Client: One phenylalanine on my target, the Hpt domain-containing protein from Lachnospiraceae, sits in the middle of a largely helical site, flanked by arginine and lysine. I'm starting from a 94-residue minibinder.

Target: MDFLEAMQKIVPDVNRTLCRFSGNQKLWERFVKKFGDDPSYSDLGKAVEENDEEGIERMAHTLKGVAANMGFDPLSEACAKLVSAVRSKKTEEYAEDWTVIQEQHGKIMDVIKDL

Starting binder: SDARIETFIALIERAVREDDFEGARELQDALFSRFDDDKDRVERAFGRRLAENPEILDRLLDEFMRRAAELSDEYRARFFRLAAIAQSYIEARQ

Predicted complex (target, then binder):
Amino acid sequence: MDFLEAMQKIVPDVNRTLCRFSGNQKLWERFVKKFGDDPSYSDLGKAVEENDEEGIERMAHTLKGVAANMGFDPLSEACAKLVSAVRSKKTEEYAEDWTVIQEQHGKIMDVIKDL
Amino acid sequence: SDARIETFIALIERAVREDDFEGARELQDALFSRFDDDKDRVERAFGRRLAENPEILDRLLDEFMRRAAELSDEYRARFFRLAAIAQSYIEARQ
Repeated sequence: MDFLEAMQKIVPDVNRTLCRFSGNQKLWERFVKKFGDDPSYSDLGKAVEENDEEGIERMAHTLKGVAANMGFDPLSEACAKLVSAVRSKKTEEYAEDWTVIQEQHGKIMDVIKDL
Repeated sequence: SDARIETFIALIERAVREDDFEGARELQDALFSRFDDDKDRVERAFGRRLAENPEILDRLLDEFMRRAAELSDEYRARFFRLAAIAQSYIEARQ
């Protein structure tokens, strides 16, 4: 699958994101490959499992930023919701917010695994 | 080429090799502040050096990913420009 075709499936605004990378598709590809190896998603999952609120906030905040830079806006928004829940001490929301993050992350990984 | 620019870049590369990423950021800020009337030349020189030292570029990319939410908008925009220049030099050699 062509890289830009793949990004159309998981990046809402491909043109804006490509402009962020100065129109350099190979640079964007390089970042997407590093996203696939980024430990913040798995570290977030461990923090959620352990109910480590500081870890959840830190890792969700990191993943939010990483996702935003790549153009993965749905994942970034999902991470922002979990960050807000932790800061507001809405412990009952953590599991559902994490589920949405897992769903969005999985969609991205399903697309980029074959690049 | 300007020897002062090259000296700053060498110090940044050393800081990166020593995992002193805060020092590397401070040196980058000093470099761009010192030559604020000639940012294009600085960006081209730094981008070329990153292309010549892909280990340094790779370490900076990893640090950028790790600290993405904490970096200022100005630093992020500058880093994307530097990385794009470096990537263009890499592509031209292939």

Consultant: That is the target's Phe31, and the binder meets the site with its fourth and fifth helices. None of these binders has been made or tested, so structures and binding effects alike are predictions.

Client: Would the variant with binder alanine 69 to glutamine improve on the start?

Consultant: No, it's predicted to be a lateral change. Ala69 rests against the target's His61, and the longer glutamine also reaches Gly65. Meanwhile, binder Phe64 loses the target's Asn69, binder Ala68 loses Val66, and the backbone of binder Ala84 gains a hydrogen bond to Asn24. These shifts may cancel. The start remains the running best.

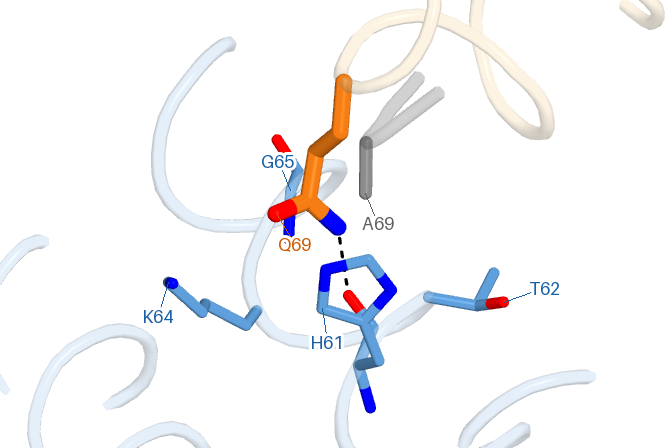
Alanine 69 to glutamine near the target's His61 and Gly65, with the old side chain gray, the new one orange and target residues blue. Throughout, dashed lines are the polar contacts of just the one model drawn; only those that persist from model to model count as bonds in the text.

Client: Is arginine 76 to alanine, together with alanine 83 to valine, worse at binding than the running best?

Consultant: Yes, far worse in the prediction, with no reliable placement on the target. Binder Arg76 only grazes the target's Asn69, while Ala83 lies against Leu27. A branched valine may crowd that spot, but either replacement could be responsible.

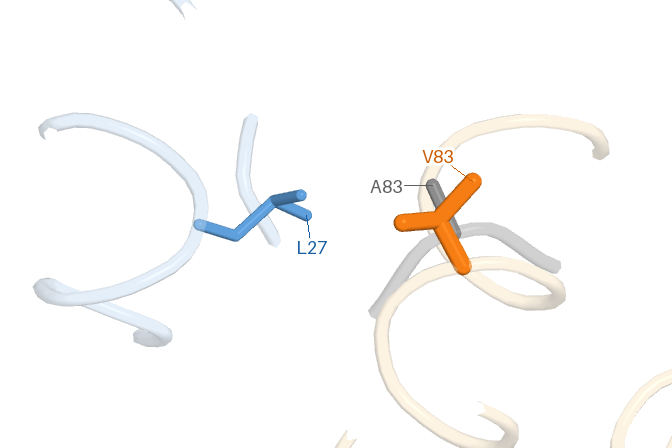
Alanine 83 to valine beside the target's Leu27.

Client: With alanine 83 to lysine and glutamine 87 to isoleucine, is binding tightened or loosened?

Consultant: Greatly loosened, by the look of the prediction, which finds no convincing complex. Lysine brings length and charge beside the target's greasy Leu27. Binder Gln87 lies along Asn24, Lys26 and Leu27 and hydrogen-bonds to Arg30, a bond isoleucine's side chain cannot make. Both are plausible causes.

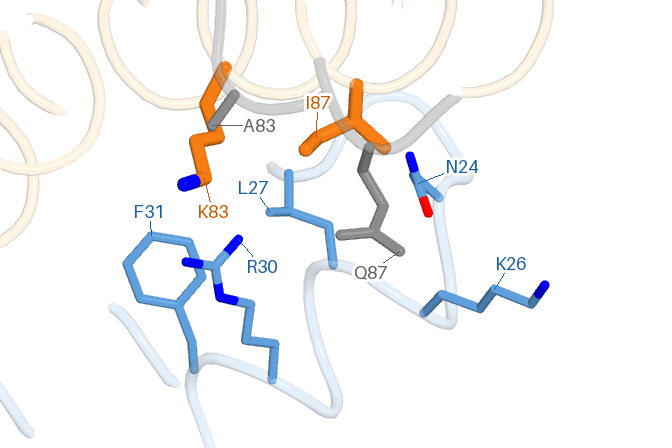
Alanine 83 to lysine and glutamine 87 to isoleucine near the target's Asn24, Lys26, Leu27 and Arg30.

Client: Rate glutamine 87 to arginine as positive, negative or null for affinity.

Consultant: Strongly negative, most likely, as the modelled binder again has no dependable position. The replacement puts a positive charge near the target's Lys26 and Arg30. Arginine also cannot accept a hydrogen bond as glutamine's amide can, which may be what this position needs.

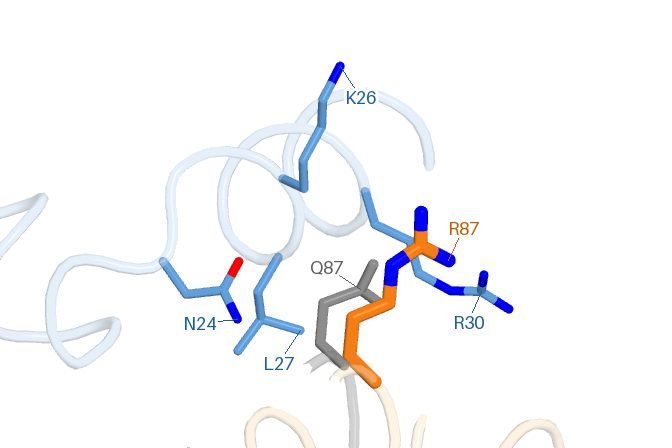
Glutamine 87 to arginine near the target's Lys26 and Arg30.

Client: What's the effect of aspartate 62 to glutamate with phenylalanine 80 to glutamate?

Consultant: Negative, and heavily so in the prediction, with no trustworthy complex. Binder Asp62 forms a salt bridge with the target's Lys34, which glutamate could in principle keep. Binder Phe80 nestles among Arg20, Phe21, Phe31 and Asn69. Burying a charge against those rings looks the likelier problem, though this variant can't separate the replacements.

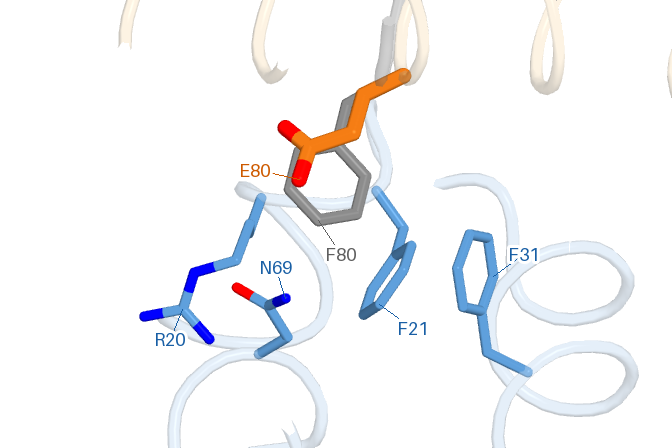
Phenylalanine 80 to glutamate among the target's Arg20, Phe21, Phe31 and Asn69.

Client: Would swapping the running best for the phenylalanine 80 to tryptophan variant improve our hit?

Consultant: No, it's a predicted setback. Tryptophan touches the same target residues, but on the binder's fourth helix, Leu57 loses the target's Arg30, Phe64 loses Asn69 and Met65 loses Met70. The bigger ring may be propping that helix away.

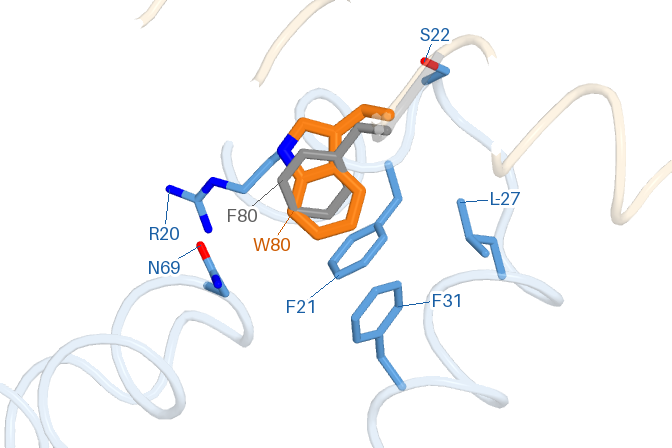
Phenylalanine 80 to tryptophan beside the target's Arg20, Phe21, Phe31 and Asn69.

Client: Does arginine 78 to tyrosine with phenylalanine 80 to leucine bind worse than the running best?

Consultant: No, it is predicted to be better, and becomes the running best. Binder Leu80 keeps the target's Arg20, Phe21 and Phe31 while giving up Asn69. Binder Met65 loses Met70, but Ser88 and the Ala84 backbone gain hydrogen bonds to the target's Asn24. A smaller hydrophobic residue may let the fifth helix settle in. Position 78 has no lasting target contact either way, yet an indirect contribution from tyrosine remains possible.

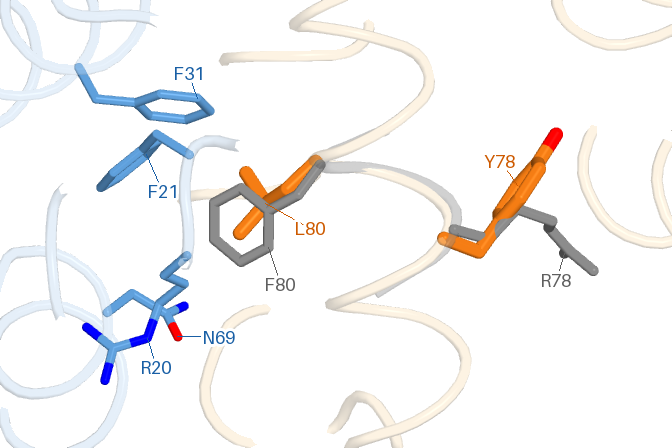
Arginine 78 to tyrosine and phenylalanine 80 to leucine, with the target's Arg20, Phe21, Phe31 and Asn69.

Client: Do leucine 57 to glutamine and alanine 68 to leucine tighten or loosen binding?

Consultant: They loosen it greatly, by the look of the model. Binder Gln57 trades nonpolar contact with the target's Arg30 for a hydrogen bond. Binder Leu68 meets Val66 and Asn69, where alanine sat by Gly65 and Val66. Binder Leu61 slips off Arg30, and both new hydrogen bonds to Asn24 vanish. Leucine may be too long for its spot, or glutamine too polar.

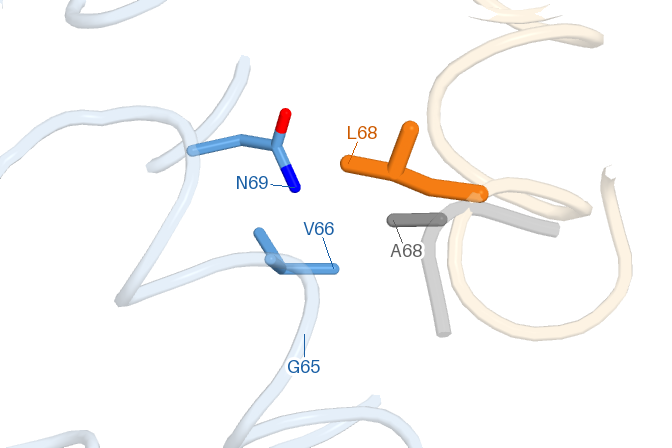
Alanine 68 to leucine near the target's Gly65, Val66 and Asn69.

Client: How would you rate leucine 57 to phenylalanine for affinity?

Consultant: Positive, most likely, and on that prediction it becomes the running best. The partner is still the target's Arg30, so the contacts alone don't explain the gain. An aromatic face can lie along arginine's chain and attract its positive charge, which may suit it better than leucine does.

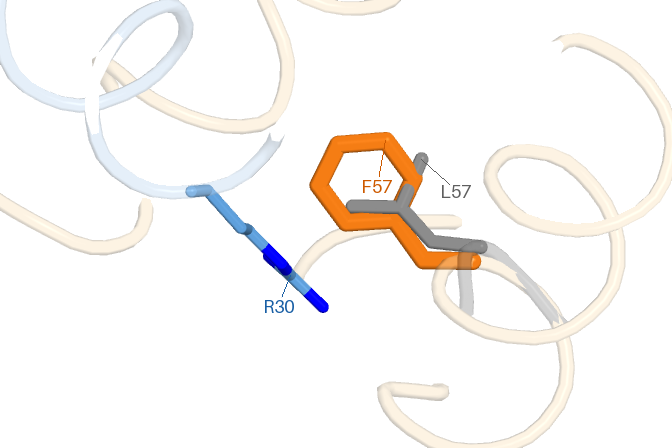
Leucine 57 to phenylalanine beside the target's Arg30.

Client: What does phenylalanine 64 to tryptophan do to binding?

Consultant: Negative, as predicted. Binder Phe64 sits against the target's Phe31, and tryptophan keeps that contact while adding Asn69. Touching more evidently doesn't guarantee a better fit. The larger ring may be awkward to accommodate, though the contacts don't show why. Phe64 stays.

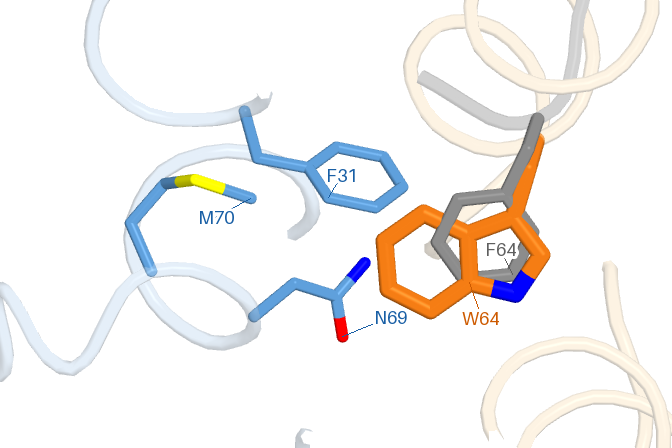
Phenylalanine 64 to tryptophan near the target's Phe31, Asn69 and Met70.

Client: Would the glutamate 91 to aspartate variant be an improvement on the running best?

Consultant: No, the computed change is lateral. Either acid on the binder lies against the target's Lys26, whose flexible side chain can presumably adjust to a shorter partner. Glu91 stays in the running best.

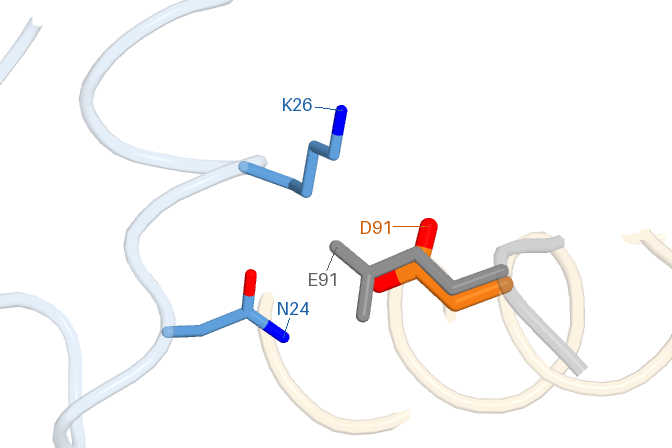
Glutamate 91 to aspartate near the target's Asn24 and Lys26.

Client: Is aspartate 58 to glutamate with arginine 81 to glutamine a worse binder?

Consultant: No, it is predicted to be equivalent. Binder Glu58 keeps aspartate's salt bridges to the target's Arg30 and Lys34, suggesting that charge matters more than length here. Position 81 only brushes the target's Ser22 with either residue. Neither replacement is kept.

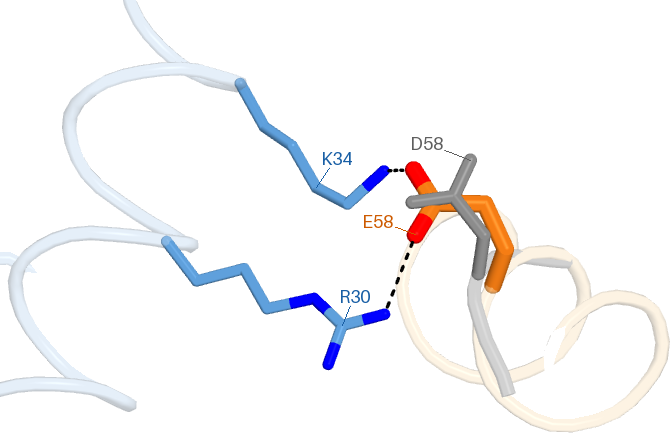
Aspartate 58 to glutamate beside the target's Arg30 and Lys34.

Client: With phenylalanine 79 to leucine, is binding tightened or loosened?

Consultant: Loosened, going by the prediction. Binder Phe79 just reaches the target's Phe31, and leucine has no consistent target contact. That is a small loss to explain the result, so the ring may also support the binder's own helices. Phe79 stays.

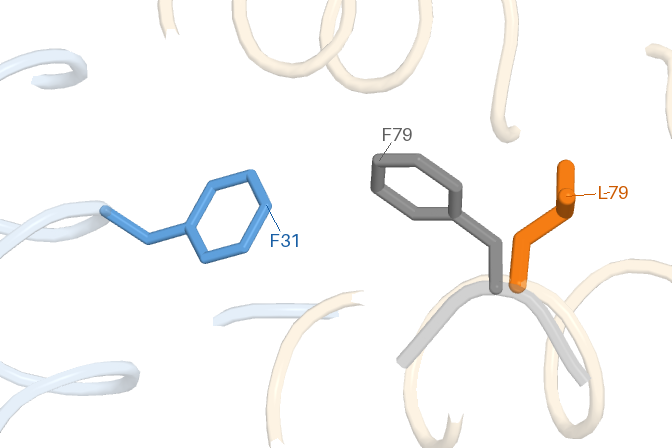
Phenylalanine 79 to leucine near the target's Phe31.

Client: Is aspartate 73 to glutamate positive, negative or null for affinity?

Consultant: Null, most likely, according to the model. Neither side chain stays in touch with the target, and the binder's charge is unchanged, so there is little to gain or lose. The running best stands.

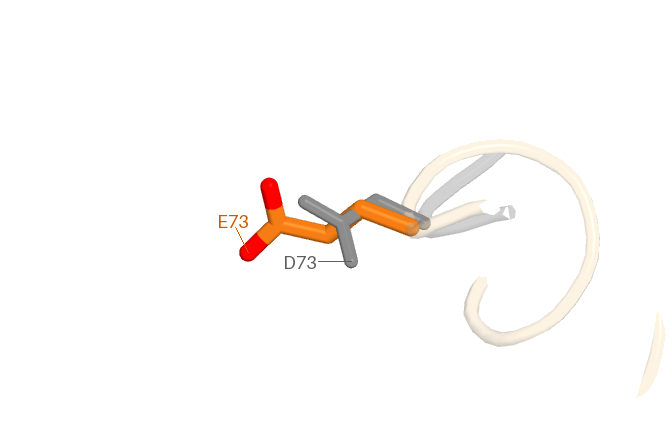
Aspartate 73 to glutamate, with no target residue close enough to be drawn.

Client: And the effect of leucine 61 to alanine?

Consultant: Neutral, in the prediction. Binder Leu61 touches the target's Arg30, Phe31 and Lys34, and alanine gives up only Arg30. Binder Met65 regains Met70, while Ala84 loses its backbone hydrogen bond to Asn24. A small repositioning may make up for the missing bulk. The running best keeps Leu61.

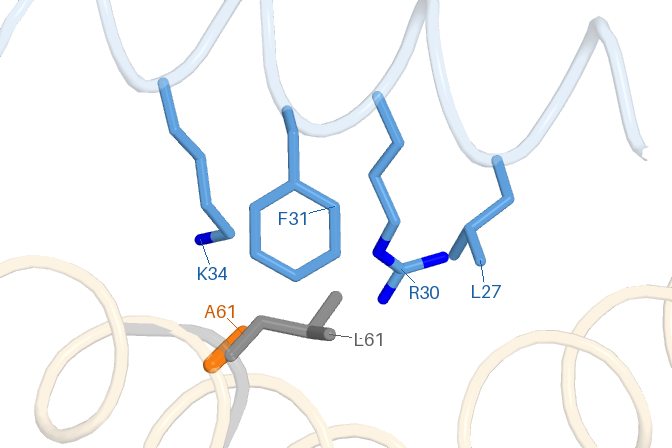
Leucine 61 to alanine near the target's Arg30, Phe31 and Lys34.

Client: Would switching to alanine 83 to valine with glutamate 91 to arginine improve our hit?

Consultant: No, it's a large predicted setback, with no credible bound arrangement. Valine again adds bulk where binder Ala83 meets the target's Leu27, and arginine puts a like charge beside Lys26. Every variant enlarging position 83 fares badly, but each carries another replacement, so crowding remains an inference.

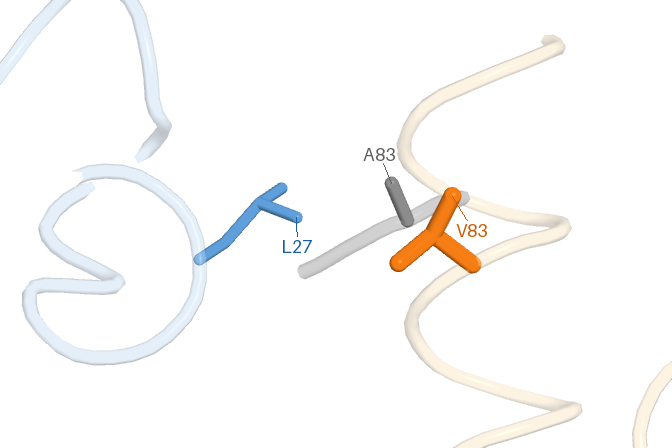
Alanine 83 to valine next to the target's Leu27.

Client: Is alanine 68 to valine with glutamate 91 to aspartate worse than the running best?

Consultant: No, it is computed to bind better and takes over as the running best. Binder Ala68 by now only skims the target's Gly65, Val66 and Asn69, whereas valine sits snugly against them. Binder Asp91 still meets Lys26, and since that replacement is neutral alone, valine probably earns the credit. Glycine's lack of a side chain leaves a shallow hollow that compact valine may fill better than alanine or the longer leucine.

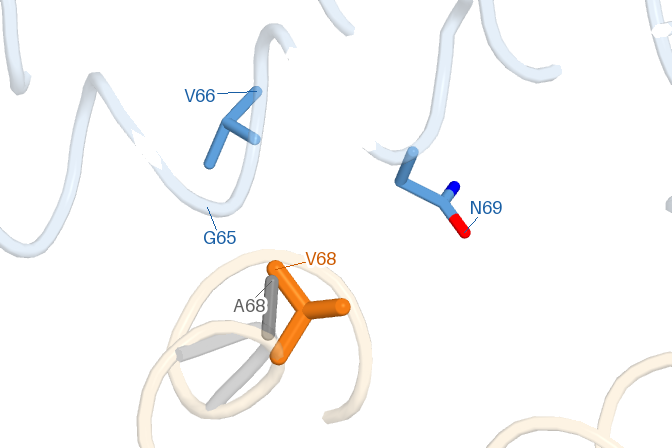
Alanine 68 to valine beside the target's Gly65, Val66 and Asn69.

Client: Do arginine 44 to glutamate and glutamate 70 to aspartate tighten or loosen binding?

Consultant: Seemingly neither, in the prediction. Binder position 44, on the third helix, has no regular target contact before or after. Binder Asp70 gains a hydrogen bond to the target's His61 that glutamate lacks, but a bond at the rim may do little more than replace one to water. Neither replacement is kept.

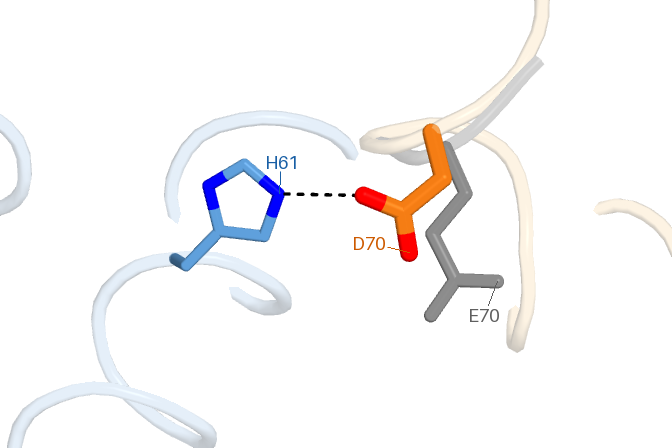
Glutamate 70 to aspartate near the target's His61.

Client: Which design comes out best overall?

Consultant: The one carrying leucine 57 to phenylalanine, alanine 68 to valine, arginine 78 to tyrosine, phenylalanine 80 to leucine and glutamate 91 to aspartate. It is predicted to bind far better than the start, with a confidently modelled interface.

Final binder: SDARIETFIALIERAVREDDFEGARELQDALFSRFDDDKDRVERAFGRRLAENPEIFDRLLDEFMRRVAELSDEYRAYFLRLAAIAQSYIDARQ

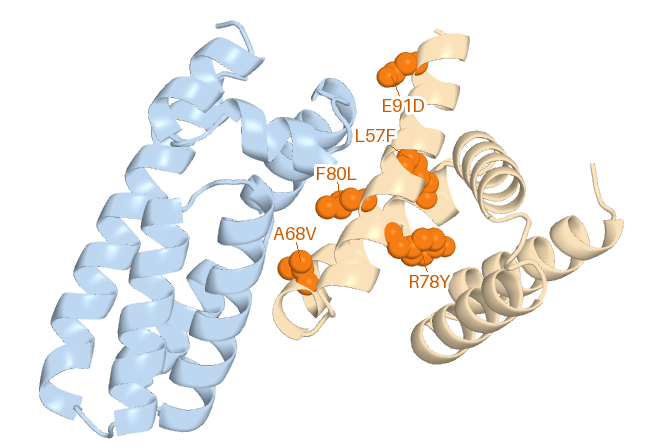
The whole final complex, with the target pale blue, the binder pale orange and the side chains that differ from the start as orange spheres.

Client: So what does this target want from a binder?

Consultant: The predictions favor a hydrophobic center of measured size. The binder's Phe64, Met65 and Leu80 gather around the target's Phe31, with Phe79 in support and either leucine or alanine at 61. They favor valine at binder position 68, over the target's Gly65 and Val66, and an aromatic ring at 57, against Arg30.

Around that center, the favored designs keep acids at binder positions 58 and 62 facing the target's Arg30 and Lys34, and at 91 facing Lys26. They also keep a small Ala83 against Leu27, Gln87 hydrogen-bonded to Arg30, and Ser88 and the Ala84 backbone bonded to Asn24.

The predictions argue against tryptophan at binder positions 64 and 80, leucine at 79 and arginine at 87. Less certainly, because these come in pairs, they discourage extra bulk at 83, charge at 80, glutamine at 57, leucine at 68, isoleucine at 87 and a positive charge at 91.